A minibinder against an Lrp/AsnC family regulator

A glycine, with no side chain to cover it, lay exposed on a helix beside an open strand edge. This was the binding site on the target, an Lrp/AsnC family transcriptional regulator from Chloroflexota, of which the sequence may represent one domain. All structures and changes in binding described here were computed, and none was checked by experiment.

Target sequence: MINAYLLIDAEPARLQDLVEELADMKLDHTVVKSVHAVAGQFNLIAYVEAPSVPELGECVTQGIAEAVGIRRIETNIVIW

Starting binder: MEIRIYFEDGRNFLEKIDDEGKSTRFNLDSFEPFSEEDKIRLLLVFKKIALGKRYKNPRLVIYDENGNKILSIPLEKLPN

The binder's third strand paired with the target's strand at Arg71, Ile73 and Thr75. From it, binder Phe26 reached the glycine, target Gly57, and neighbouring Leu56 and Val60. A binder loop covered target Val53 and Ile77, and the binder's first helix lay along the target's helix. Each design edited the binder and was compared with the working design, the best so far, which was initially the starting sequence.

The first design, p.Ser23Asp with p.Phe31Val and p.Val45Arg, was a much poorer predicted binder. No reliable complex was modelled. Ser23 had paired with the target's strand, loop residue Phe31 had covered target Val53 and Ile77, and helical Val45 had touched target Pro54 and Glu58. Shrinking the aromatic residue or crowding the helices may have outweighed any attraction between the new charges and the target.

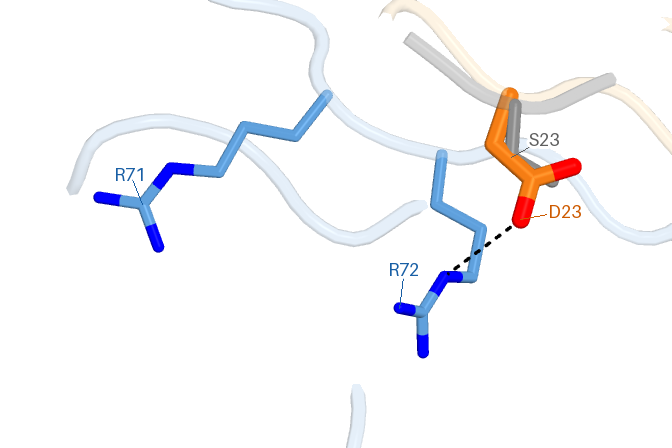
Edit p.Ser23Asp near target Arg71 and Arg72, with the old side chain gray, the new one orange and target residues blue. Here and below, any dashes link polar atoms that lie close in one sampled model; the text goes by what most predictions agree on, which may be fewer bonds.

Together, p.Ser23Gly, p.Arg25Gly, p.Arg41Val and p.Val45Thr were predicted to be very harmful, and the binder's placement became uncertain. Arg25 had formed a salt bridge with target Glu74, and Arg41 had rested on target Pro54. Glycine can still make backbone hydrogen bonds, but its flexibility probably weakened the pairing strand.

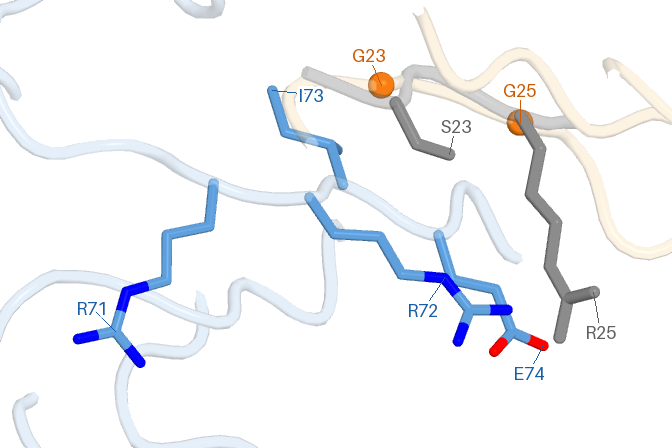
Edits p.Arg25Gly and p.Ser23Gly beside target Arg71, Arg72, Ile73 and Glu74.

The calculation took p.Phe26Lys, p.Leu42Val and p.Phe46Glu together and strongly disfavored them. It found no dependable arrangement. Phe26 had filled the space over target Gly57, while helical Leu42 and Phe46 had met target Val53 and Thr61. Charges in place of both rings would probably have been costly to bury.

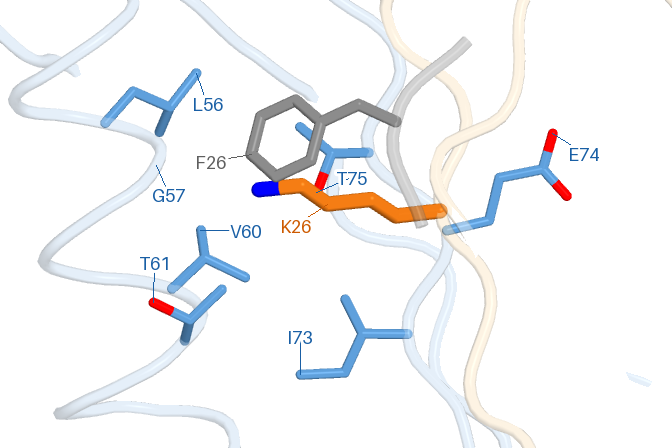
Edit p.Phe26Lys, overlaid on the earlier pose, with target Leu56, Gly57, Val60 and Thr75.

With p.Phe26Trp, p.Asn27Phe and p.Phe34Leu, the design was a poorer predicted binder. Trp26 kept target Gly57, Val60 and Thr75 but lost Leu56, suggesting that the larger ring sat less deeply. In the loop, Leu34 no longer reached target Ile2. Phe27 gained packing against target Glu74 and Asn76, which evidently did not compensate.

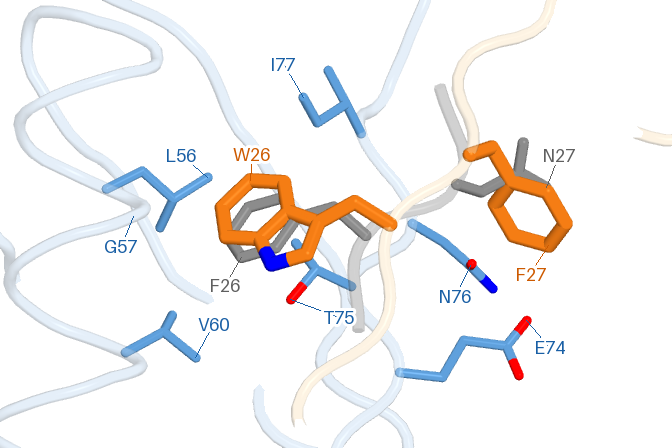
Edits p.Phe26Trp and p.Asn27Phe among target Leu56, Gly57, Val60, Glu74, Thr75 and Asn76.

The combination of p.Phe13Thr, p.Glu32Asp and p.Val45Ile was predicted to be very harmful. No trustworthy complex emerged, and the old contacts offered little explanation. Phe13, in the second strand, and Glu32, in the loop, had only grazed the target, and Val45 grew by just a methyl group between the helices.

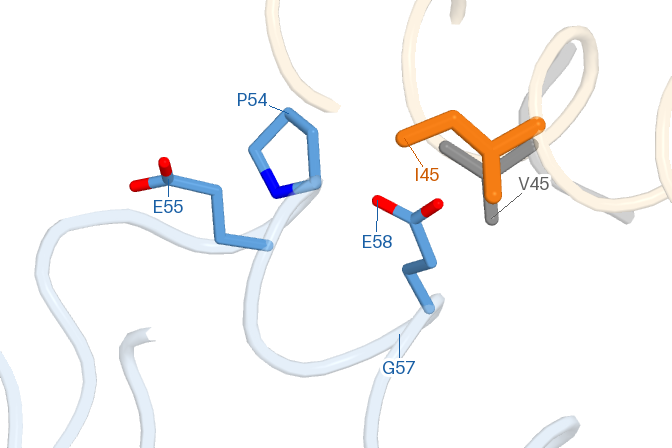
Edit p.Val45Ile facing target Pro54, Glu55, Gly57 and Glu58.

Next came p.Lys22Ala, p.Arg25Val and p.Phe34Lys, which the calculation disfavored. Ala22 lost the lysine's hydrogen bond to the backbone of target Ala65. Val25 preserved strand pairing but gave up the salt bridge to target Glu74, and Lys34 left the hydrophobic patch at target Val53 and Ile77. These losses apparently outweighed a new salt bridge from binder Glu15 to target Arg72.

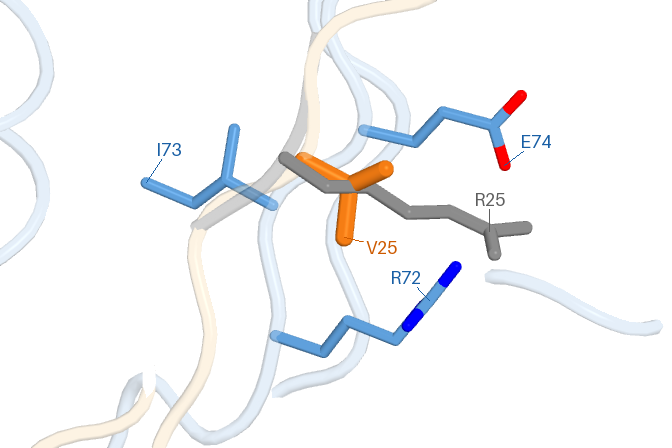
Edit p.Arg25Val beside target Arg72, Ile73 and Glu74.

A design carrying p.Ser23Trp, p.Phe26His, p.Ser30Tyr and p.Ile49Ala was a better predicted binder and became the working design. Trp23 kept the backbone pairing and spread over target Phe42, Arg72, Ile73 and Glu74. In the loop, Tyr30 packed against target Ile79, which serine had only brushed. His26, however, withdrew from the target's helix to lie on Thr75 and Ile77, and Ala49 largely relinquished target Gln62. The added aromatic surface may have paid for those losses, although no edit was tested alone.

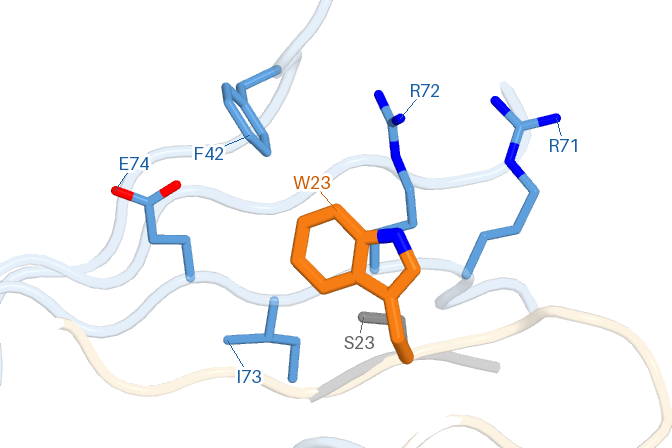
Edit p.Ser23Trp with target Phe42, Arg71, Arg72, Ile73 and Glu74.

On this background, p.Lys22Met, p.Tyr30Val, p.Phe46Tyr and p.Ala49Val were strongly disfavored by the calculation, with no reliable docking. Lys22 had rested on target Arg71, and Tyr30 on target Ile79. Valine may have been too short for the latter, while the tyrosine at 46 brought a hydroxyl, potentially hard to satisfy, near target Thr61.

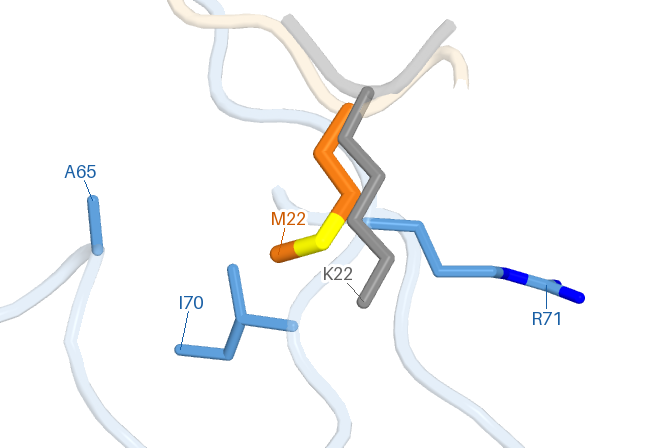
Edit p.Lys22Met near target Ala65, Ile70 and Arg71.

Introducing p.Phe13Met, p.Arg25Asp and p.Leu42Gln produced a far poorer predicted binder, whose position was unresolved. Phe13 and Arg25 had both contacted target Glu74, so aspartate plausibly exchanged attraction for repulsion. Glutamine also put a polar amide where leucine had met target Val53.

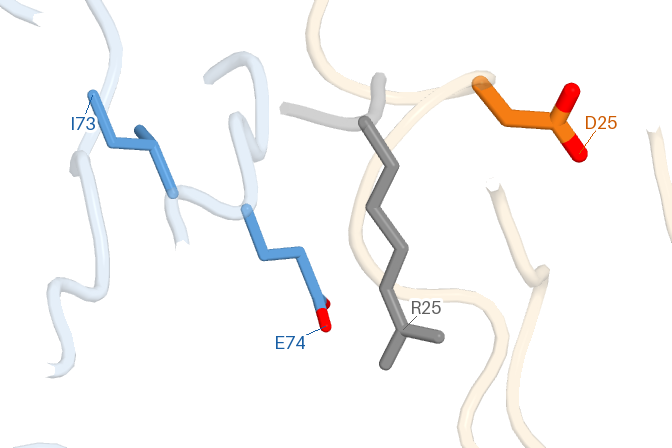
Edit p.Arg25Asp, overlaid on the earlier pose, beside target Ile73 and Glu74.

The edits p.Trp23Lys, p.Arg25Asn and p.Val45Trp were predicted to be very harmful as a set. The model settled on no convincing complex. The broad ring at 23 and the charge facing target Glu74 were both gone. Val45 had fitted against target Pro54, Gly57 and Glu58, where tryptophan was probably too bulky.

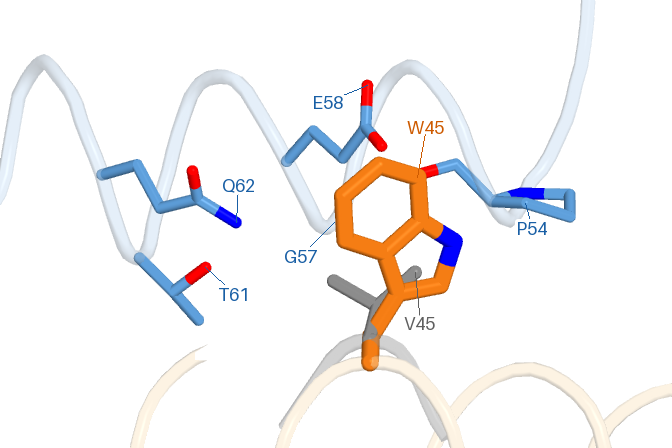
Edit p.Val45Trp, overlaid on the earlier pose, against target Pro54, Gly57, Glu58 and Thr61.

Combining p.Tyr30Lys, p.Arg41Glu and p.Phe46Gln also gave a much poorer predicted binder, without a credible placement. The original side chains had packed on target Ile79, Pro54 and Thr61, respectively. Replacing the rings with flexible polar groups likely removed useful hydrophobic surface from both loop and helix.

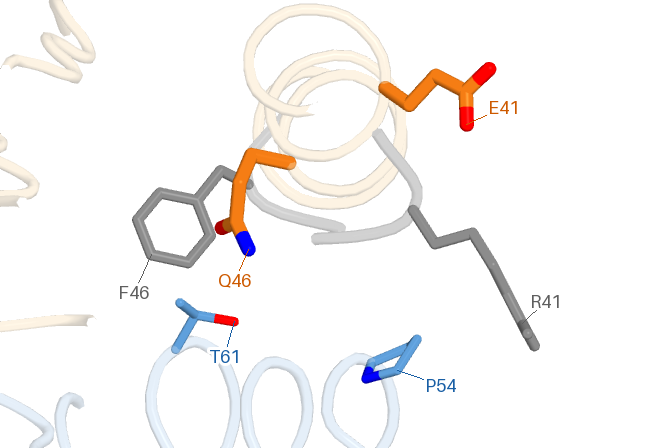
Edits p.Phe46Gln and p.Arg41Glu, overlaid on the earlier pose, near target Pro54 and Thr61.

The next design contained p.Phe13Asn, p.Arg25Val, p.His26Tyr and p.Phe31Ile, and the calculation strongly disfavored it. Its contacts could not be assigned reliably. Valine at 25 had earlier allowed strand pairing, so the lost salt bridge alone seemed an insufficient explanation. Removing the rings that had met target Glu74 and Val53 may have contributed.

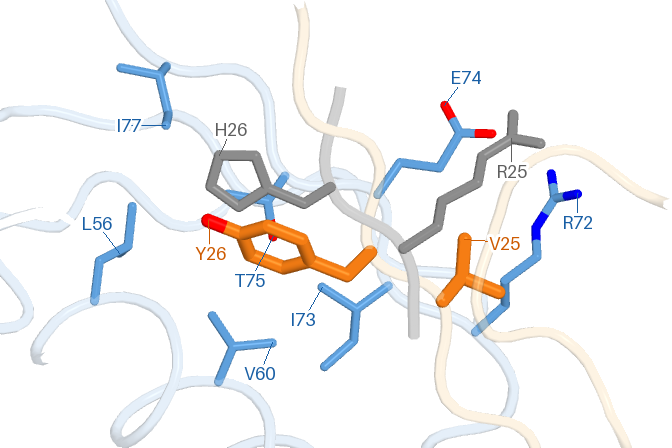
Edits p.Arg25Val and p.His26Tyr with target Leu56, Val60, Glu74, Thr75 and Ile77.

For p.Trp23Ala, p.His26Tyr and p.Phe31Met, the joint effect was predicted to be very harmful. Ala23 retained only backbone pairing, Met31 lost the phenylalanine's hold on target Val53, and binder Phe13 left target Glu74. Tyr26 gained a hydrogen bond to the backbone of target Gly57, apparently too little return for the lost packing.

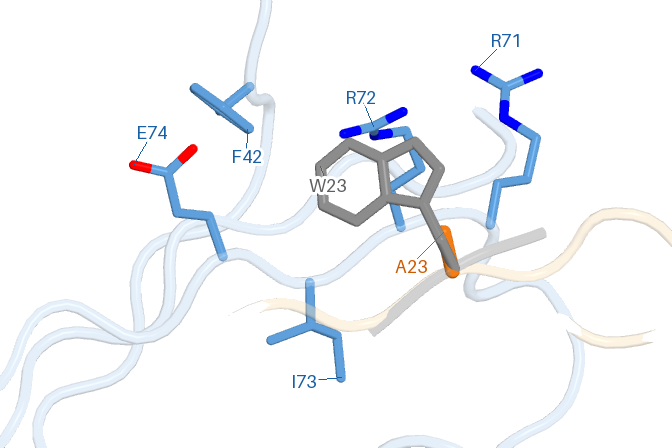
Edit p.Trp23Ala beside target Phe42, Arg71, Arg72, Ile73 and Glu74.

Three helix edits, p.Leu42Met, p.Val45Glu and p.Phe46Tyr, yielded a far poorer predicted binder. Met42 and Tyr46 preserved their predecessors' contacts, but Glu45 placed a negative charge close to target Glu58. Repulsion there may have shifted the binder, since His26 lost its packing on target Thr75 and Asn27 lost its backbone hydrogen bond to that residue.

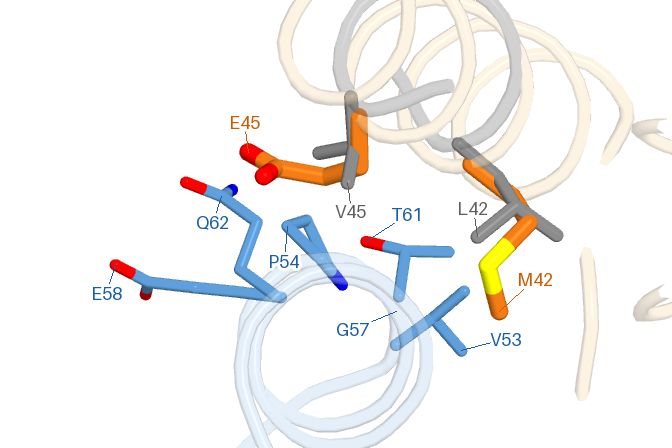
Edits p.Val45Glu and p.Leu42Met facing target Val53, Pro54, Gly57 and Glu58.

Back on the strand, p.Trp23Lys, p.His26Phe and p.Asn27Pro were disfavored by the calculation. Phe26 regained target Leu56, Gly57 and Val60, but Lys23 kept only backbone pairing. Asn27 had hydrogen-bonded to the backbone of target Thr75 and to Asn76. Proline, which lacks a backbone NH, made neither bond and probably cut the pairing short.

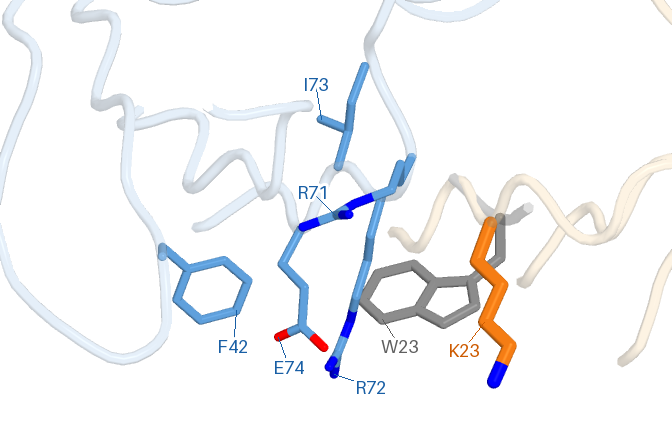
Edit p.Trp23Lys with target Phe42, Arg71, Arg72, Ile73 and Glu74.

The set p.Trp23Gln, p.His26Phe and p.Pro33Met was predicted to be helpful and was carried forward. Phe26 again filled the space over target Gly57, while also touching Ile77. Gln23 lost most of the tryptophan's packing but lay against target Arg72, and Met33 gave the loop a new contact with target Ile79. Unlike the preceding design, this one kept the backbone bond from Asn27, which may have let the restored phenylalanine pay off.

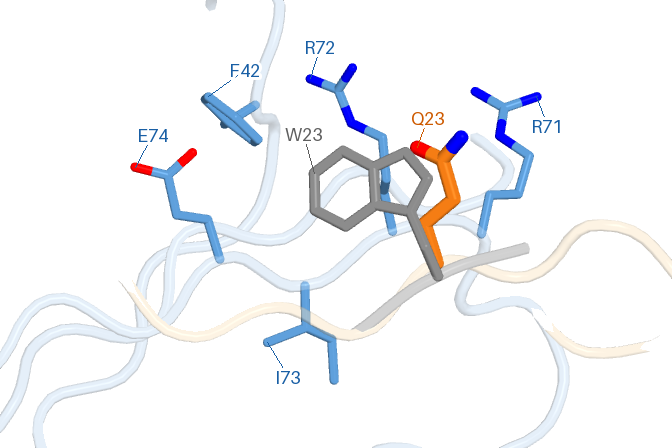
Edit p.Trp23Gln alongside target Phe42, Arg71, Arg72, Ile73 and Glu74.

Adding p.Asn12Ser, p.Lys16Leu and p.Thr24Ile gave a better predicted binder, which became the working design. Positions 12 and 16, in the second strand, made no lasting target contact before or after. Ile24 packed against target Ala65 and Ile73, which threonine had only skimmed. This hydrophobic, strand-favoring residue was the likeliest contributor, though effects of the other edits on the fold could not be excluded.

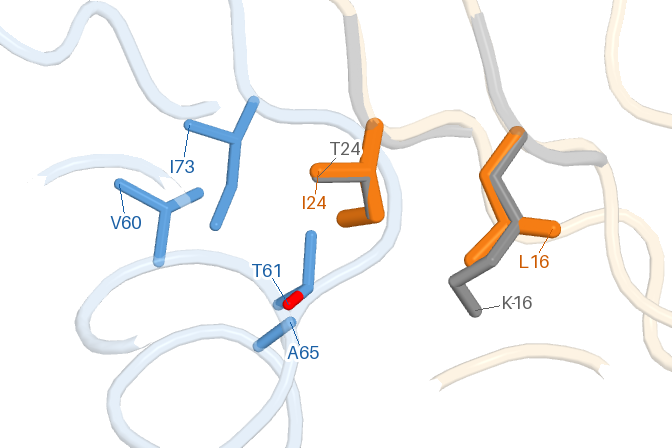
Edits p.Thr24Ile and p.Lys16Leu near target Val60, Thr61, Ala65 and Ile73.

That design was the best overall, a far better predicted binder than the start, with a confidently modelled interface. It retained p.Asn12Ser, p.Lys16Leu, p.Ser23Gln, p.Thr24Ile, p.Ser30Tyr, p.Pro33Met and p.Ile49Ala, and position 26 had returned to phenylalanine.

Final binder: MEIRIYFEDGRSFLELIDDEGKQIRFNLDYFEMFSEEDKIRLLLVFKKAALGKRYKNPRLVIYDENGNKILSIPLEKLPN

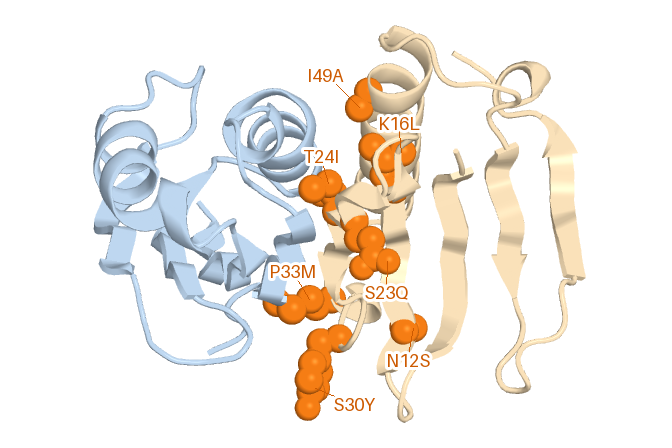
The final complex, with the target pale blue, the binder pale orange and side chains differing from the start as orange spheres.

Since edits always came in groups, preferences at single positions remained inferences. The predictions favored an unbroken binder strand, with positions 23, 25 and 27 pairing to target Arg71, Ile73 and Thr75. Along it they favored lysine at 22 reaching the backbone of target Ala65, glutamine or tryptophan at 23, isoleucine at 24 against target Ile73, arginine at 25 opposite target Glu74, and phenylalanine at 26 over target Gly57.

Beyond the strand, the favored designs covered target Val53, Ile77 and Ile79 with large aromatic or hydrophobic side chains at binder positions 30, 31, 33 and 34. Against the target's helix they kept binder Arg41, Leu42, a compact Val45 and Phe46, with binder Lys53 nearby pairing with target Glu66. The predictions argued against glycine or proline in the pairing strand, acids facing target Glu58 or Glu74, extra bulk at 45, and charged or smaller replacements for the rings covering the hydrophobic patches.